Designing a nanobody against an Anaerolineae nucleotidyltransferase family protein

The target is a nucleotidyltransferase family protein from an Anaerolineae bacterium, and the binder is a 118-residue nanobody. All structures and binding outcomes here are computed predictions, not measurements.

Target sequence: MKTQTNVGLGIADIIGNKRDEVLALANKHGAYNVRVFGSVARNEAMPNSDVDFLVEWDFARISPWGGAGLDIELRELLGRSVDVVTIEDLHPLMRSSVLEEAITL

Starting binder: QVQLVESGGGLVQAGGSLRLSCAASGSSISNYWIGWYRQAPGKQRDFLAVISDLDITAYADSVKGRFTISRDNAKNTAYLQMNSLKVEDTAVYYCAASEAGDLDDVYWGQGTQVTVSS

Here is the predicted structure of the unmutated complex.
């Protein structure tokens, strides 16, 4: 009953009303199929947790600054560290669990 | 139109350090993203580091912990501090810049040669 030592934060707390802005930045840099995974997706994030984004790249549209560009602009938007990865960037043993928990924005 | 001129390249022994400069003219860099790329002969131009107009930085994995990007808006200049240099860091190093409001348009410098000898 008392599990109150840590308040878990989720997408509503971390992304909030900035969902459309996140998607616009992703599209600007050539990313699509934007999902959140990790502690934010599980409602287990701490106030200083990174936000883990899973994306797919359209290489015909990828921006000149690439994934570094999207990383920087998302950090500016959200005021916290982010990780922007593809399924191929993940350790193979993590892939199915990440895909199961990932939440489409 | 911003113009970019790199300097500070040269010959250095492995394990050594160099500091590259990217002097800008024609526009203030305060509203620009500035980055560094390099290109070895016969290879594609590789991203190394970027610093945003808000001083947020990102690095390629290959240089994290060894290279540091910085900027001095008063001098209209950006820098790349390169430590623990390896022979594979040998390349022409290019400064790149985009206005923060137009990241699709990239301005390039002419490049400066860095050669790391064993």
């Amino acid at each position: 009953m008392k599990t109150q030592t840590n308040v878990g934060l989720g997408i509503a707390d971390i992304i909030g009303n900035k969902r459309d802005e996140v998607l616009a930045l992703a599209n600007k840099h050539g990313a699509y199929n934007v999902r959140v995974f990790g502690s934010v997706a599980r409602n287990e994030a701490m106030p200083n947790s990174d936000v883990d984004f899973l994306v797919e790249w359209d290489f015909a549209r990828i921006s000149p600054w690439g994934g570094a560009g999207l990383d920087i602009e998302l950090r500016e938007l959200l005021g916290r560290s982010v990780d922007v990865v593809t399924i191929e960037d993940l350790h193979p043993l993590m892939r199915s669990s990440v895909l199961e928990e990932a939440i489409t924005l | 139109q911003v113009q970019l001129v790199e300097s500070g390249g040269g010959l250095v022994q492995a394990g050594g350090s160099l500091r590259l400069s990217c002097a800008a003219s024609g526009s203030s860099i305060s509203n620009y993203w500035i980055g560094w790329y390099r290109q070895a002969p016969g290879k594609q131009r590789d991203f190394l580091a970027v610093i945003s107009d808000l001083d947020i930085t990102a690095y390629a994995d290959s240089v994290k912990g060894r290279f540091t990007i910085s900027r001095d808006n008063a001098k209209n200049t950006a820098y790349l501090q390169m430590n623990s240099l390896k022979v594979e860091d040998t390349a022409v190093y290019y400064c790149a810049a985009s206005e923060a409001g137009d990241l699709d348009d990239v301005y390039w410098g002419q490049g400066t040669q860095v050669t790391v000898s064993s």

The target site consists of a loop carrying Pro64 and Trp65 and a helical stretch from Ala68 to Glu76. The binder's Trp33, in CDR1, lies across both, while CDR2 follows the helix and CDR3 meets the loop. Numbering is sequential along each chain, not by an antibody scheme. Each mutant is made from, and compared with, the best design so far, called the template.

Mutant 1. With Asp53 to Pro and Ile56 to Met, both in CDR2, the binder is predicted to bind about as tightly as the template. Pro53 removes a negative charge near target Glu76 and makes no lasting contact. Met56 keeps the contact with Glu76 but trades target Ile72 for Arg75. Small gains and losses elsewhere may cancel, and the template stays.

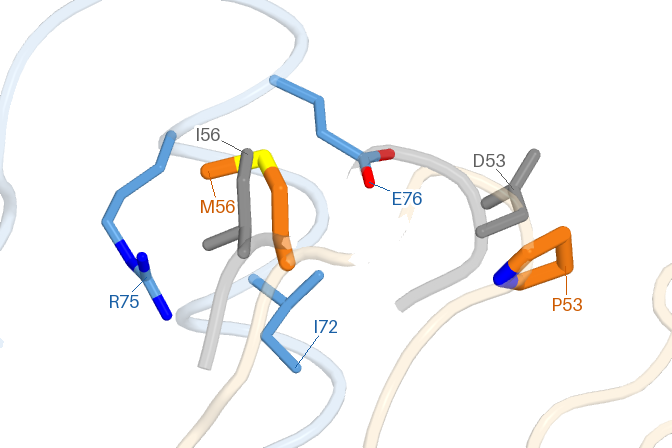
Ile56 to Met and Asp53 to Pro by target Ile72, Arg75 and Glu76, with old side chains gray, new ones orange and target residues blue. Each close-up shows one of several predicted models, with close polar atoms joined by dashes; the discussion ignores those that don't recur across predictions.

Mutant 2. The variant with Ala58 to Leu in CDR2 and Leu103 to Phe in CDR3 is a weaker predicted binder. Leu58 adds contact with target Asp71. Phe103 spreads over target Lys28, His29 and Ser63 to Trp65, but position 103 loses its backbone hydrogen bond to Trp65. Binder Ser52 also loses its hydrogen bond to target Glu76, so wider contact may come at the expense of polar anchors.

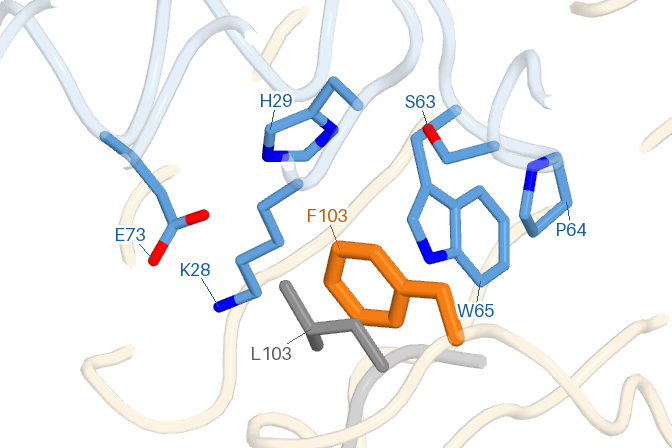
Leu103 to Phe by target Lys28, His29, Pro64 and Trp65.

Mutant 3. Together, Ser52 to Gln, Leu54 to Val, Ala96 to Ser and Ala97 to Val sharply decrease predicted affinity. In the template, Ser52 and Leu54 engage target Glu76, while the two CDR3 alanines only graze target Trp65. The mutant has no reliable modelled placement, so its contacts cannot explain the loss.

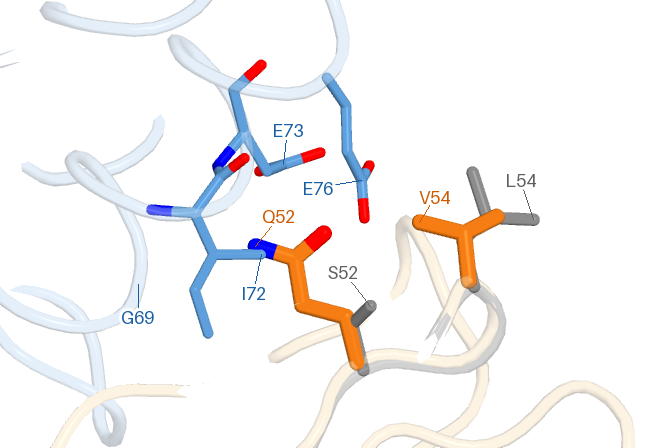
Ser52 to Gln and Leu54 to Val, laid onto the template's pose, by target Ile72, Glu73 and Glu76.

Mutant 4. As a variant of the template, Ile56 to Met with Thr57 to Ala is expected to bind more strongly. Met56 again lies against target Arg75 and Glu76, whose side chains offer nonpolar stems to a long, flexible partner. Residue 57 bonds to Arg75 through its backbone, so alanine preserves that link. Since Met56 brought no net gain in mutant 1, it cannot take sole credit. Both edits enter the template.

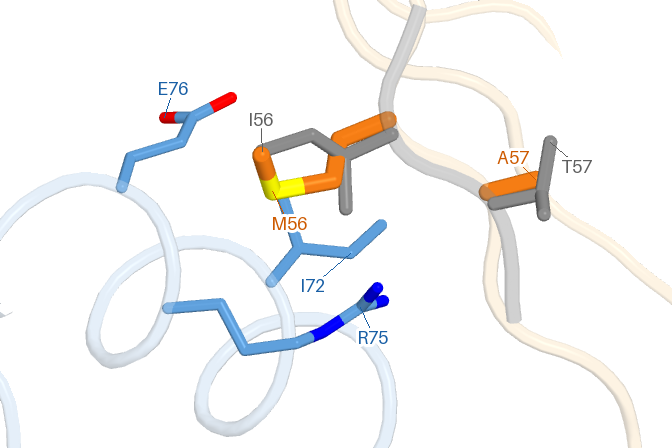
Ile56 to Met and Thr57 to Ala by target Ile72, Arg75 and Glu76.

Mutant 5. With Met56 to Val and Ala57 to Thr, the modelled binder holds the target less tightly. The shorter Val56 touches target Ile72 and Glu76 but misses Arg75, and binder Ala58 loses target Ala68. The backbone bond from 57 survives, which points to poorer packing as the likely cost.

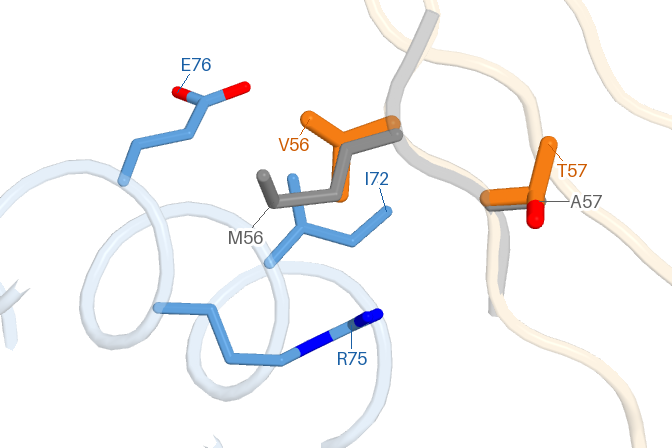
Met56 to Val and Ala57 to Thr by target Ile72, Arg75 and Glu76.

Mutant 6. The variant with Ile34 to Trp in CDR1 and Ser52 to His is a much weaker predicted binder. His52 keeps the hydrogen bond to target Glu76 and adds contact with Ile72, but binder Leu54 loses Glu76. Trp34, like the isoleucine before it, hardly reaches target Trp65. Either larger side chain may crowd the binder's loops.

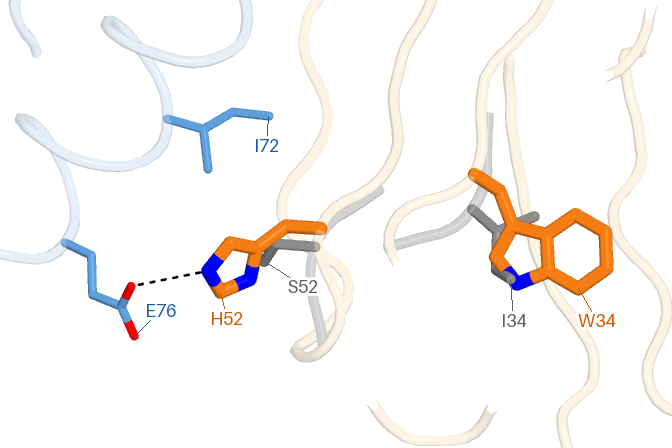
Ser52 to His and Ile34 to Trp, with target Ile72 and Glu76.

Mutant 7. Gly35 to Tyr in CDR1 and Ala96 to Ile in CDR3 greatly decrease predicted affinity. In the template, Gly35 skirts target Trp65 and Ala96 rests against it. No dependable complex emerges, possibly because the added bulk fills space the tryptophan needs.

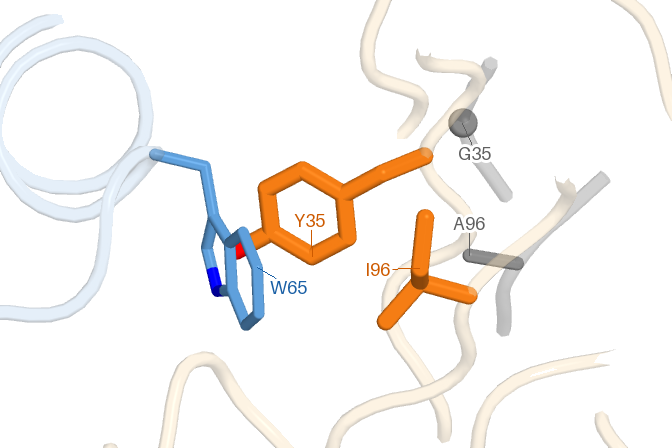
Gly35 to Tyr and Ala96 to Ile by target Trp65.

Mutant 8. Gly35 to Asn with Ala57 to Leu is expected to make a far weaker binder. Again the complex is too uncertain to read, so the fate of the backbone bond from 57 to target Arg75 is unknown. Even a modest side chain at 35 may be too much, though Leu57 could also be responsible.

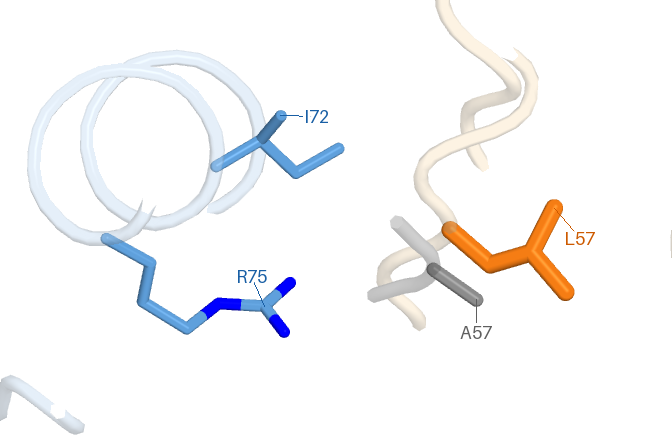
Ala57 to Leu by target Ile72 and Arg75.

Mutant 9. With Val50 to Met in CDR2 and Asp104 to Trp in CDR3, the binder is predicted to bind less tightly. Met50 extends from target Trp65 to Ala68 and Ile72, and Trp104 covers target Arg61 to Pro64, which the aspartate scarcely reached. Binder Leu103 gains a backbone bond to Trp65, but binder Tyr37 and Ala96 lose their packing against it. A disturbed fit around that ring may outweigh the additions.

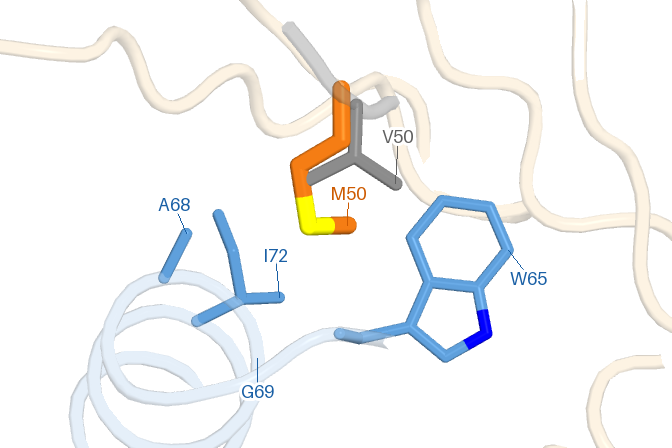
Val50 to Met by target Trp65, Ala68, Gly69 and Ile72.

Mutant 10. The variant with Trp33 to Tyr, Val50 to Ala, Met56 to Leu and Leu103 to Ile is a far weaker predicted binder. Trp33 spans target Trp65, Gly69, Ile72 and Glu73, whereas the smaller Tyr33 retains only Trp65. Leu56 misses target Arg75. Ala50 and Ile103 still touch Trp65, and Ile103 adds target Lys28 and His29. Lost coverage at 33 is a plausible cause, but it is not isolated.

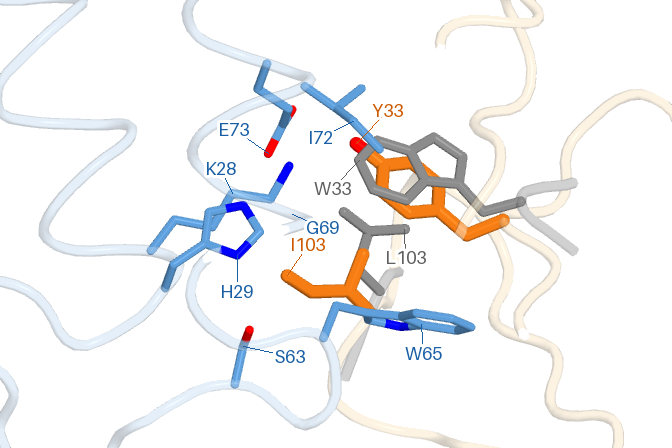
Leu103 to Ile and Trp33 to Tyr by target Lys28, His29, Trp65, Gly69, Ile72 and Glu73.

Mutant 11. Met56 to Ile and Leu103 to Phe together decrease predicted affinity. Ile56 trades target Arg75 for Ile72, and Phe103 spreads as in mutant 2. Hydrogen bonds from binder Ser52 to target Glu76 and from binder Ser98 to target Trp65 disappear. Both Phe103 mutants lose the Ser52 bond, suggesting that this ring shifts the wider interface.

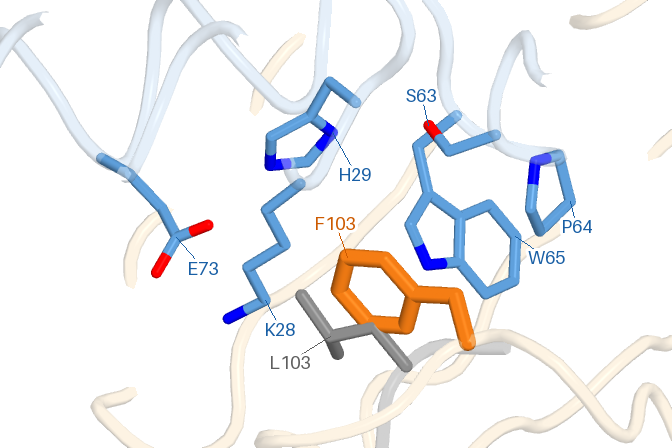
Leu103 to Phe by target Lys28, His29, Pro64 and Trp65.

Mutant 12. Gly35 to Glu with Leu54 to Gln is expected to bind much more weakly. The edits put a charge near target Trp65 and replace the leucine that rests on target Glu76, and no trustworthy pose results. Aromatic, polar and charged replacements at 35 all fare badly, suggesting a lack of room, although each comes with another edit.

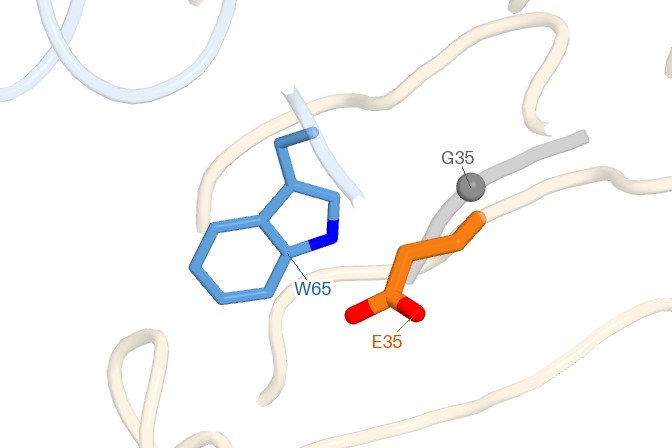
Gly35 to Glu by target Trp65.

Mutant 13. With Ile34 to Val, Ala58 to Ser, Leu103 to Ser and Val106 to Phe, predicted binding is about unchanged. Ser58 adds a hydrogen bond to target Asp71, and Phe106 in CDR3 extends from target Pro64 to Trp65. Ser103 gives up Trp65, binder Leu54 loses target Glu76, and Val34 remains marginal. Gains and losses seem to balance, and the template stays.

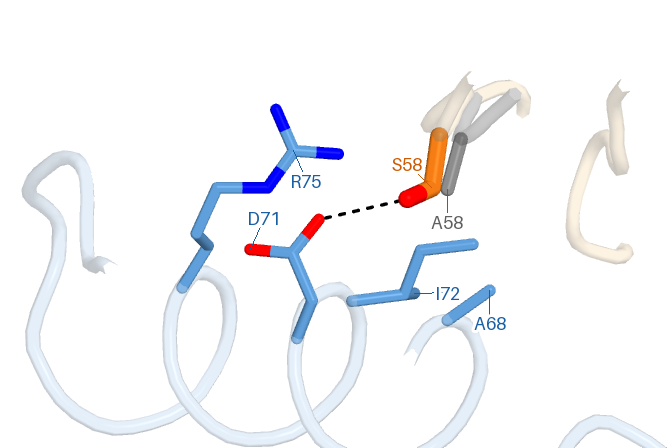
Ala58 to Ser by target Ala68, Asp71, Ile72 and Arg75.

Mutant 14. The variant with Ala58 to Tyr, Glu99 to Asp, Gly101 to Asp and Val106 to Leu is a stronger predicted binder. Tyr58 covers target Ala68 and Ile72, as alanine does, and adds Asp71. Leu106 reaches target Trp65 as well as Pro64, and framework Phe47 of the binder also meets Trp65. Positions 99 and 101 make no persistent contact before or after. Fuller packing probably helps, though Leu58 touches the same residues in the weaker mutant 2. All four edits are carried forward.

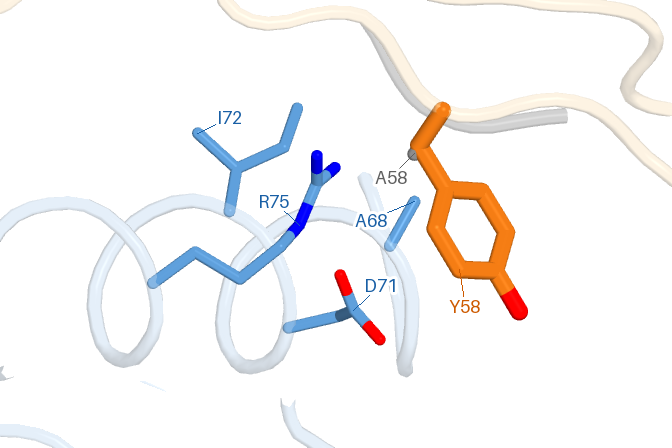
Ala58 to Tyr by target Ala68, Asp71, Ile72 and Arg75.

Mutant 15. Asp53 to Pro and Leu103 to Tyr increase predicted affinity. Pro53 removes the like charge near target Glu76. Tyr103 exchanges target Trp65 for Lys28 and Pro64, and unlike Phe103 it leaves the binder's Ser52 bond intact. Binder Tyr37 loses its hydrogen bond to the Pro64 backbone. Charge relief and the new ring may both contribute, but Pro53 brought no net gain in mutant 1. Both edits enter the template.

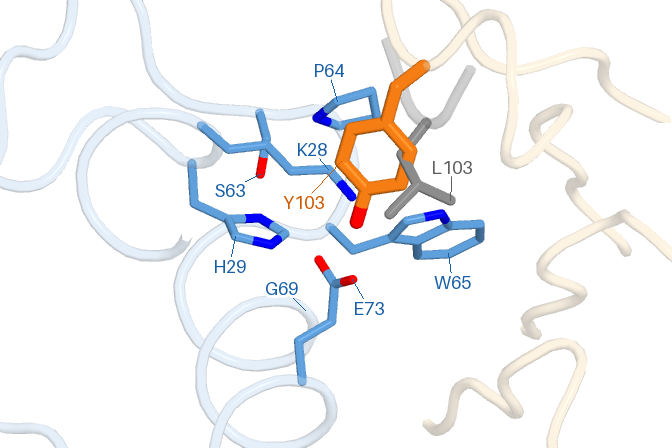
Leu103 to Tyr by target Lys28, His29, Pro64 and Trp65.

Mutant 16. Leu54 to Thr with Tyr58 to Thr is expected to bind more weakly than the template. Thr54 replaces packing against target Glu76 with a hydrogen bond, but binder Ser52 loses its own. Thr58 no longer reaches target Asp71, and binder Phe47 loses target Trp65. The mutant seems to swap one bond for another while shedding packing.

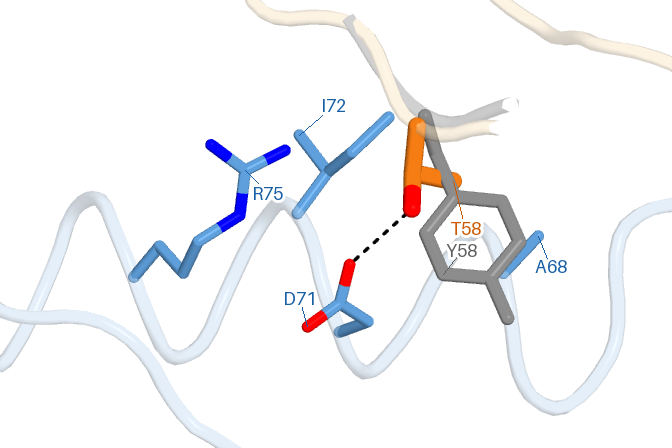
Tyr58 to Thr by target Ala68, Asp71, Ile72 and Arg75.

The best design is mutant 15, which also carries the edits of mutants 4 and 14. It is predicted to bind far better than the starting nanobody, with a confidently modelled interface.

Final binder: QVQLVESGGGLVQAGGSLRLSCAASGSSISNYWIGWYRQAPGKQRDFLAVISPLDMAYYADSVKGRFTISRDNAKNTAYLQMNSLKVEDTAVYYCAASDADDYDDLYWGQGTQVTVSS

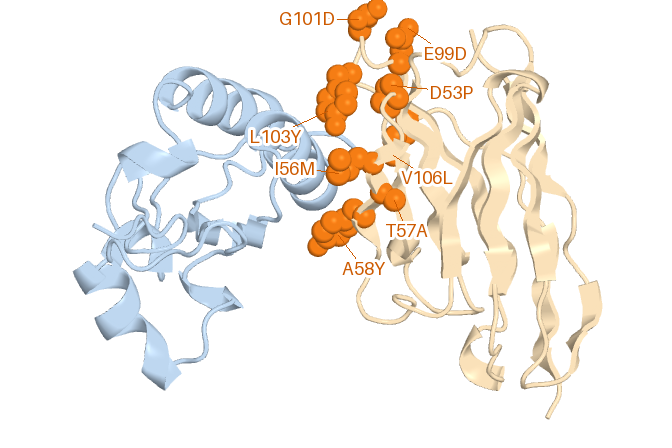
The final complex, with the target pale blue, the binder pale orange and side chains that differ from the start as orange spheres.

Around target Pro64 and Trp65, the predictions favor a close, largely nonpolar enclosure: binder Trp33, Tyr37, Phe47, Val50 and Leu106, with Ser98 supplying a hydrogen bond and Tyr103 bridging Pro64 to target Lys28. Along the target helix, they favor Trp33 over Gly69, Ile72 and Glu73, a broad tyrosine at binder position 58, and a long methionine at 56 reaching Arg75. Alanine suffices at 57, where the backbone does the bonding. At target Glu76, they favor the binder's small hydrogen-bonding Ser52, nonpolar Leu54 and an uncharged residue at 53.

The predictions argue against replacing binder Gly35, enlarging Ser52 or Ala96, shrinking Trp33, or placing phenylalanine at 103. These preferences are inferences from combined edits. Across them, extra contacts tend not to pay when they disturb the fit around target Trp65 or Glu76.